How can a small protein grip a surface where oily side chains alternate with polar and charged ones? This site on a MarR family transcriptional regulator from Rothia asks a 66-residue minibinder to cover the former while finding partners for the latter. All structures and binding effects described here are computed, and none is measured in a laboratory.

Target sequence: MSVSKFANPGADSPGFVLWKLTQRWQRAVADALEPLGVTQTQFVILACAYWLTQKTESVQQIDIAKAAGMDAQMVSDVLRRLEKSELVQRVSNPTDGRSKNVLLTDAGQDIAIRAIPAVEQVDAQFFGTMRSTTLADLRAALER

Starting binder: DDDLELTPEENIEWFRLFLEMLSEGGPRRFIERYGFDPENPFFNPDNMSLGQMLMAAKLALRKMLS

Backbone model:
């Protein structure tokens, strides 16, 4: 364990600390979503679908893919899993056979409403105390 | 399944995409480059949190890999 020449290898390397932060953030998001029964990708799709259903009557799979910046095939695969979990329903679009309308079930809407603040709380826990000077320093380094 | 396991090389690329967004104007250039809806409040280019940047970077990586 103490074979490293650094007293605290993770703490002694800013690049390694950033790497570790992203890995720990990913774990924390997964942990926050676990009680809700959804993966991170499922959360993104549910959240985008929730947002879109608040602003339009008809939400299609392609609308969700666009909102999330995701490949249409990937969105279709994830929606199929969400449908199997009874969080969404997919309804054939009678005028467009290439895309299906997506509806949130009551359970899917409940999960989205609970998951969004849960993920926002992880963000606050990880980054809410980050000093603005720290972010500015990172940005300055990237502009070089 | 839905959260594909990233190889070590893919994790490095995820981190690089995240760093791309940290530059001045980076979130807006990123959203435009990778096709996110700029009106989506979860990926708002004018006020994107670091967690949202990490998530957007991961989604962009998955799109590049598909």

Each trial mutates the parent sequence, meaning the best binder so far, and is compared with it.

## Positions 22 and 49

What does p.Leu22His/p.Ser49Tyr do?

It is predicted to impair binding severely. Binder Leu22 lies against target Leu142, and binder Ser49 hydrogen-bonds to target Asp123. Histidine may be too polar for the first role or tyrosine too bulky for the second, but the variant cannot be placed reliably.

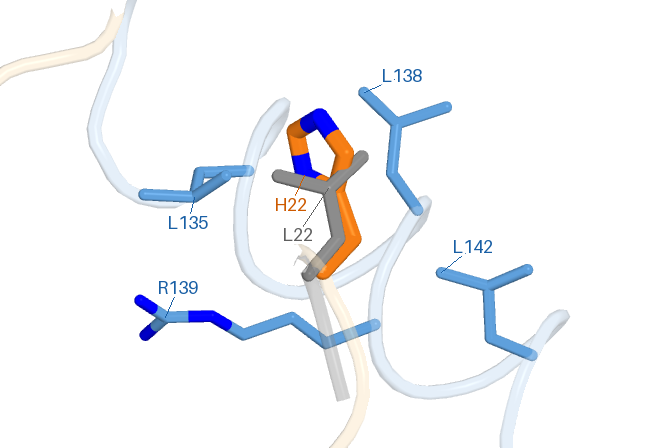
Mutation p.Leu22His overlaid on the parent pose, with the old side chain gray, the new orange, and target Leu135, Leu138, Arg139 and Leu142 blue. Here and below, any dashes link polar atoms that lie close in one sampled model; some don't hold up in repeat predictions, and the text doesn't count them.

## Position 12

How does p.Ile12Ala fare?

Predicted affinity decreases sharply, and the binder's placement becomes uncertain. Ile12, in the binder's first helix, only grazes target Trp19, so its contacts do not explain so large a loss.

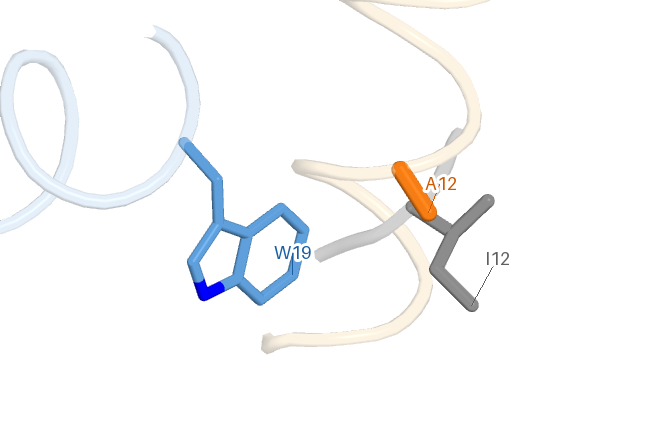
Mutation p.Ile12Ala overlaid on the parent pose, beside target Trp19.

## Positions 2 and 51

What follows from p.Asp2Trp/p.Gly51His?

The variant is predicted to bind far worse, with no dependable structure. Tryptophan cannot keep binder Asp2's salt bridge to target Arg81. Histidine may also crowd the binder's third helix where the Gly51 backbone hydrogen-bonds to target Asp123.

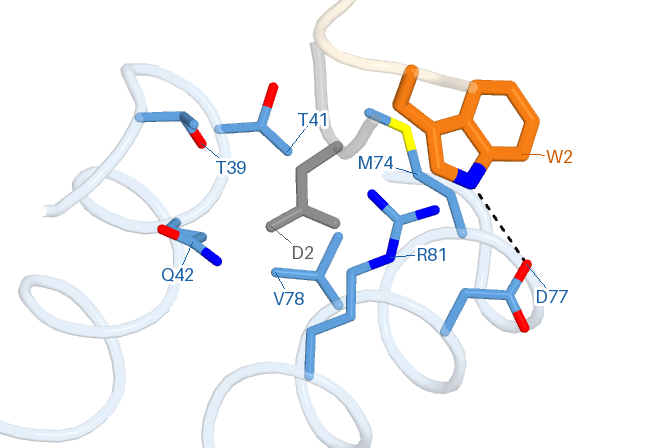
Mutation p.Asp2Trp near target Thr39, Gln42 and Arg81.

## Positions 43 and 58

How does p.Phe43Tyr/p.Lys58Tyr compare?

It is inferior by the score, and its docking is unclear. Binder Phe43 touches target Val44, a nonpolar partner that may suit a hydroxyl poorly. Binder Lys58 hydrogen-bonds to target Gln26 and Gln40, an arrangement a stiff ring may fail to reproduce.

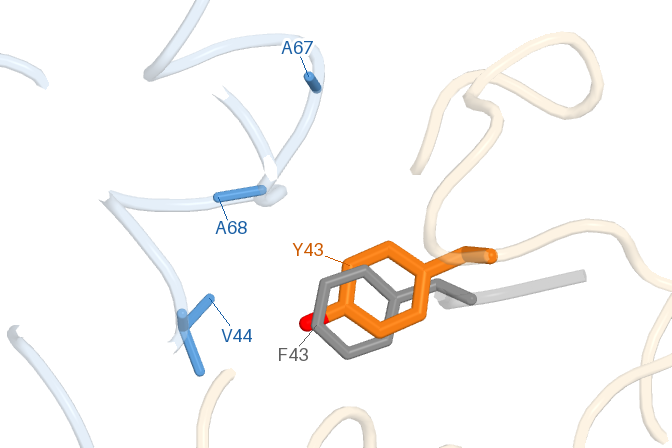
Mutation p.Phe43Tyr near target Val44, Ala67 and Ala68.

## Position 4

What is the effect of p.Leu4Glu?

Predicted affinity is essentially unchanged, and the parent sequence stays. Neither side chain in this binder loop touches the target consistently, which probably explains the indifference to charge.

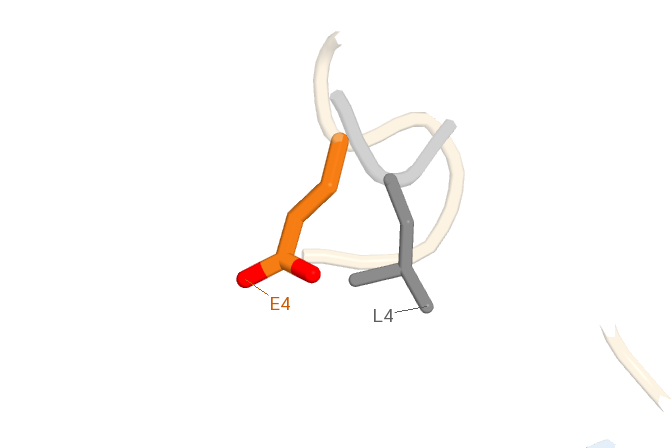
Mutation p.Leu4Glu, with no target residue near enough to draw.

## Positions 3 and 12

What happens with p.Asp3Leu/p.Ile12Leu?

The pair is predicted to strengthen binding greatly and is carried forward. Binder Asp3 rests on target Thr39, whereas leucine lies against target Thr41 and Met74 and hydrogen-bonds to that threonine through its backbone. Nearby, binder Asp2 gains hydrogen bonds to target Thr39 and Thr41, and binder Leu4 reaches target Gln40, although binder Asp37 and Phe43 lose contacts.

Binder Leu12 still only brushes target Trp19. A better-seated N-terminal loop is thus the likelier explanation, though neither mutation is tested alone.

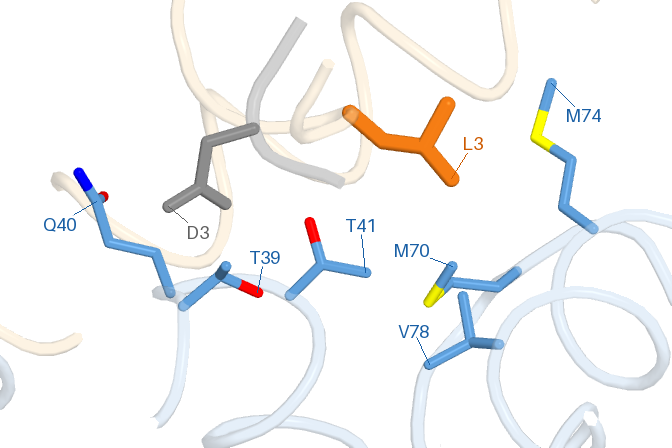
Mutation p.Asp3Leu near target Thr39, Thr41 and Met74.

## Positions 4 and 22

Where does p.Leu4Phe/p.Leu22Phe rank?

It is far inferior by the score and yields no trustworthy complex. Binder Leu4 now fits against target Gln40 and Thr41, and binder Leu22 against target Leu142. Phenylalanine is also hydrophobic, so size or shape may be the trouble at either site.

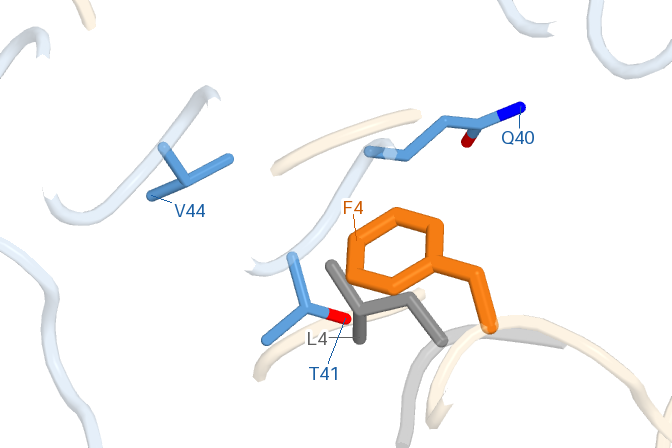
Mutation p.Leu4Phe near target Gln40, Thr41 and Val44.

## Positions 51 and 55

What does p.Gly51Ala/p.Met55Ala change?

It is predicted to weaken binding greatly, leaving the binding geometry unresolved. Shortening binder Met55 probably uncovers target Trp25 and Val44. At binder Gly51, even an added methyl might obstruct the backbone's approach to target Asp123.

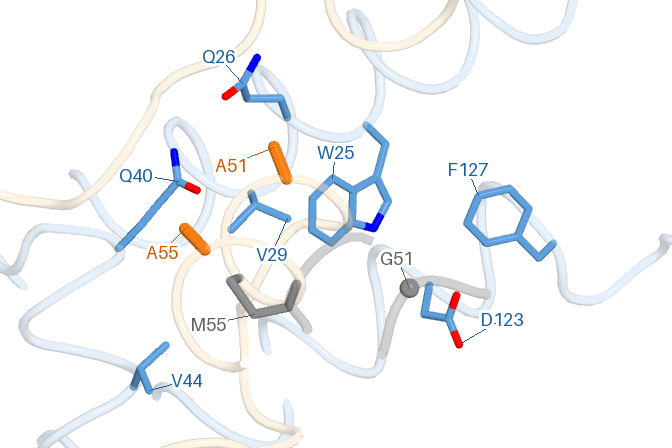
Mutations p.Gly51Ala/p.Met55Ala overlaid on the parent pose, near target Trp25, Val44 and Asp123.

## Positions 15 and 59

How does the binder respond to p.Phe15Met/p.Leu59Ile?

It is predicted to bind worse. Binder Phe15 spans target Leu18, Trp19 and Thr22, but methionine misses the tryptophan. Binder Ile59 keeps leucine's partners, target Val44 and Met70. Lost aromatic packing may be responsible, though contacts also shift elsewhere, with binder Leu3 releasing target Thr41.

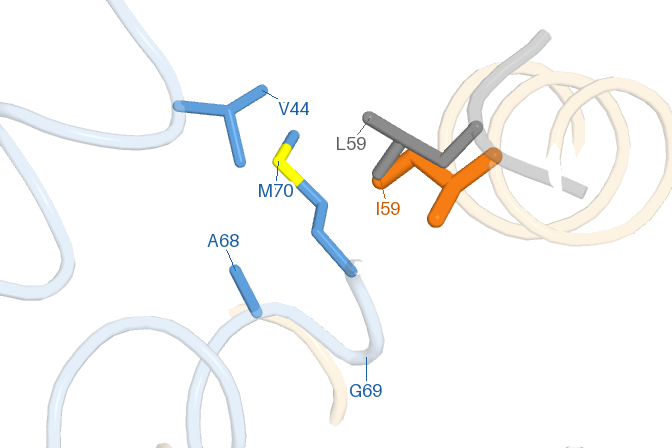
Mutation p.Leu59Ile near target Val44 and Met70.

## Position 51

What comes of p.Gly51Tyr?

Predicted affinity decreases steeply, and no reliable arrangement emerges. Having no side chain probably lets binder Gly51 bring its backbone close to target Asp123, leaving little room for a ring. That reading also fits the earlier histidine and alanine variants.

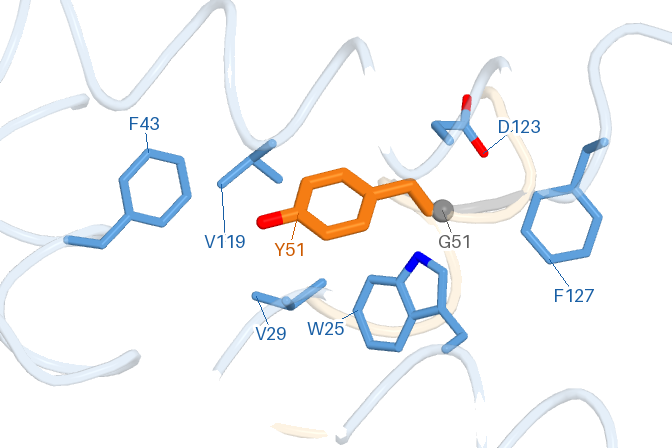
Mutation p.Gly51Tyr overlaid on the parent pose, near target Trp25, Asp123 and Phe127.

## Positions 4 and 39

What about p.Leu4Lys/p.Glu39Gln?

This pair is predicted to impair binding heavily, and its contacts cannot be assigned. Lysine brings charge to where binder Leu4 meets target Gln40 and Thr41, while binder Glu39 only skims target Trp51. Disturbed loop packing is plausible, but both mutations also make the binder less negative.

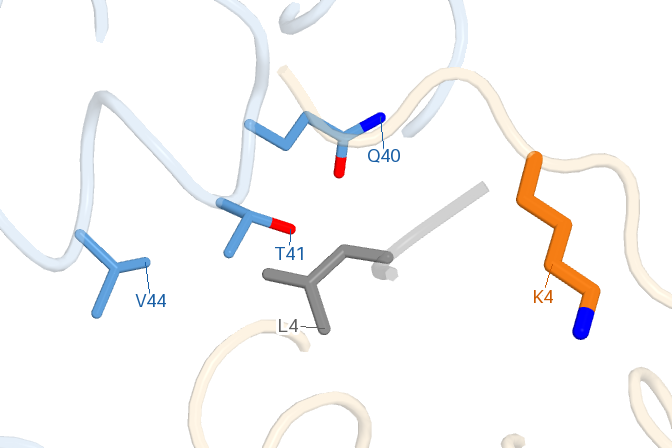
Mutation p.Leu4Lys overlaid on the parent pose, near target Gln40, Thr41 and Val44.

## Positions 22 and 40

How does p.Leu22Tyr/p.Asn40His turn out?

It is predicted to bind much worse, with no settled orientation. Binder Asn40 leans on target Trp51 and hydrogen-bonds to the backbone of target Ala67, a geometry histidine may not match. Tyrosine may also fit poorly where binder Leu22 meets target Leu142.

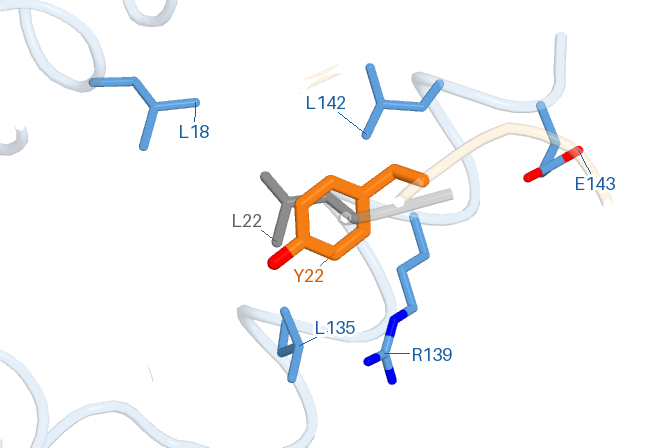
Mutation p.Leu22Tyr overlaid on the parent pose, near target Arg139 and Leu142.

## Position 59

What results from p.Leu59Val?

The mutation is predicted to weaken binding markedly. Binder Val59 retains leucine's contacts with target Val44 and Met70 and adds target Gly69, so the contacts alone give no explanation. The shorter side chain may fill this patch less snugly.

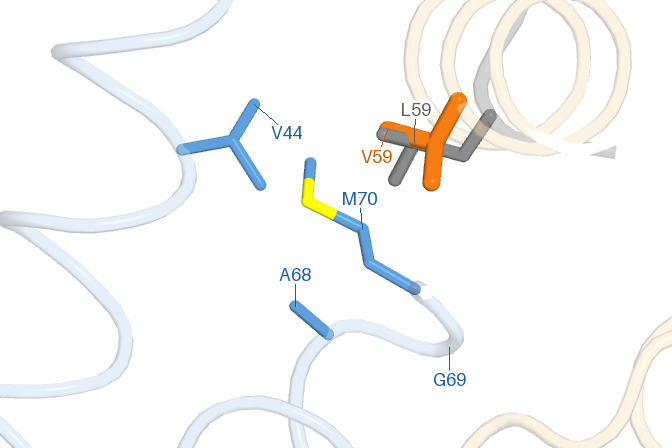
Mutation p.Leu59Val near target Val44, Gly69 and Met70.

## Position 3

How does p.Leu3Glu affect binding?

Predicted affinity increases, and glutamate joins the parent sequence. It preserves leucine's contacts with target Thr41 and Met74, including the backbone hydrogen bond, and adds a salt bridge to target Arg81. Glutamate seems to offer both carbon atoms for packing and a charge that reaches farther than the original aspartate's. Binder Asp2 also trades its hydrogen bond to target Thr39 for bonds to target Gln40.

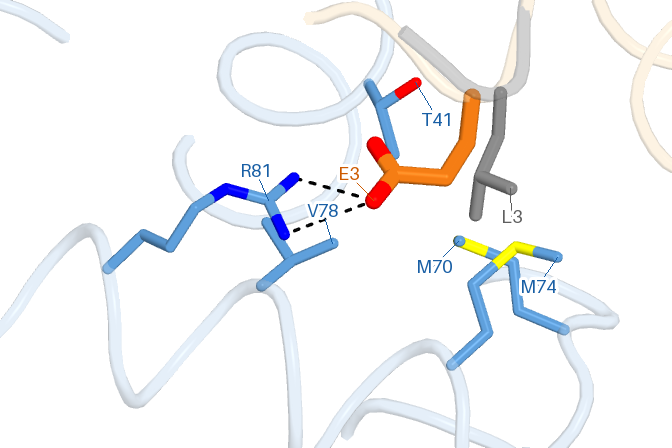
Mutation p.Leu3Glu near target Thr41, Met74 and Arg81.

## Positions 15 and 22

Where does p.Phe15Met/p.Leu22Phe stand?

By the score it is greatly inferior. Binder Met15 keeps target Trp19 this time but loses target Thr22, again covering less than phenylalanine. In this parent sequence, binder Leu22 touches target Leu135 and makes a backbone hydrogen bond to target Arg139, whereas phenylalanine merely rests on that arginine. Either change could contribute.

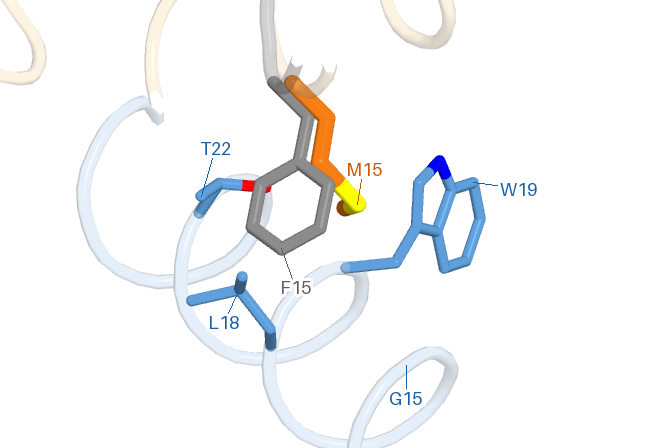
Mutation p.Phe15Met near target Leu18, Trp19 and Thr22.

## Positions 50 and 59

What does p.Leu50Val/p.Leu59Ile bring?

It is predicted to improve binding, and both mutations are kept. Binder Val50 holds on to target Phe127 but gives up target Arg131. Binder Ile59 stays on target Met70 while shifting from target Val44 to Gly69. These contacts do not clearly explain the gain, and neither mutation can claim it alone. The result does hint that Met15 is the liability in the earlier pairing with Ile59.

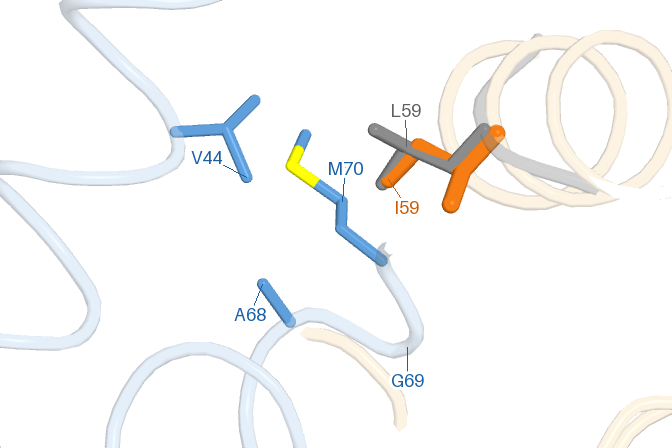
Mutation p.Leu59Ile near target Val44, Gly69 and Met70.

## What the target wants

The best design overall carries p.Asp3Glu/p.Ile12Leu/p.Leu50Val/p.Leu59Ile and is predicted to bind far better than the starting binder.

Its sequence: DDELELTPEENLEWFRLFLEMLSEGGPRRFIERYGFDPENPFFNPDNMSVGQMLMAAKIALRKMLS

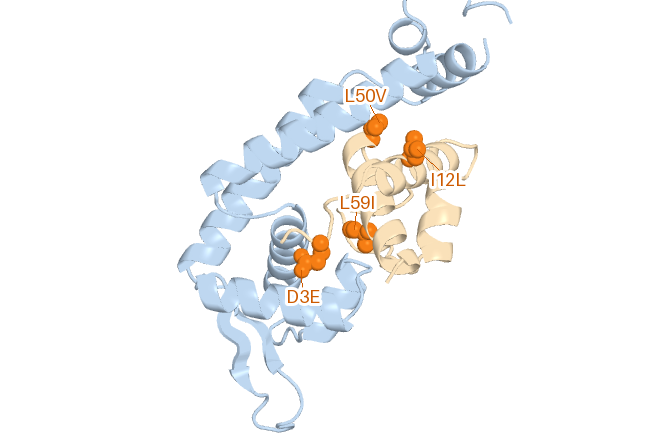
The final complex, with the target pale blue, the binder pale orange and side chains that differ from the start as orange spheres.

The predictions favor an acidic, closely seated N-terminal loop. Binder Asp2 hydrogen-bonds to target Gln40 and Thr41, binder Leu4 lies against the same pair, and binder Glu3 reaches target Arg81.

They also favor well-fitted hydrophobic side chains: aromatic binder Phe15 across target Leu18, Trp19 and Thr22, binder Leu12 beside that tryptophan, binder Met55 on target Trp25 and Val44, and binder Val50 and Ile59 on target Phe127 and Met70, respectively. Binder Trp14 and Leu54, never varied, also cover target Trp25. Hydrogen bonds complete the modelled interface, from binder Ser49 and Gly51 to target Asp123, binder Lys58 to target Gln26 and Gln40, and binder Asn40 to target Ala67.

The clearest things to avoid in the binder, each predicted to impair binding on its own, are alanine at 12, tyrosine at 51 and valine at 59. Methionine at 15, ring-bearing residues at 22, and phenylalanine or lysine at 4 also look unfavorable, although that evidence comes only from paired mutations.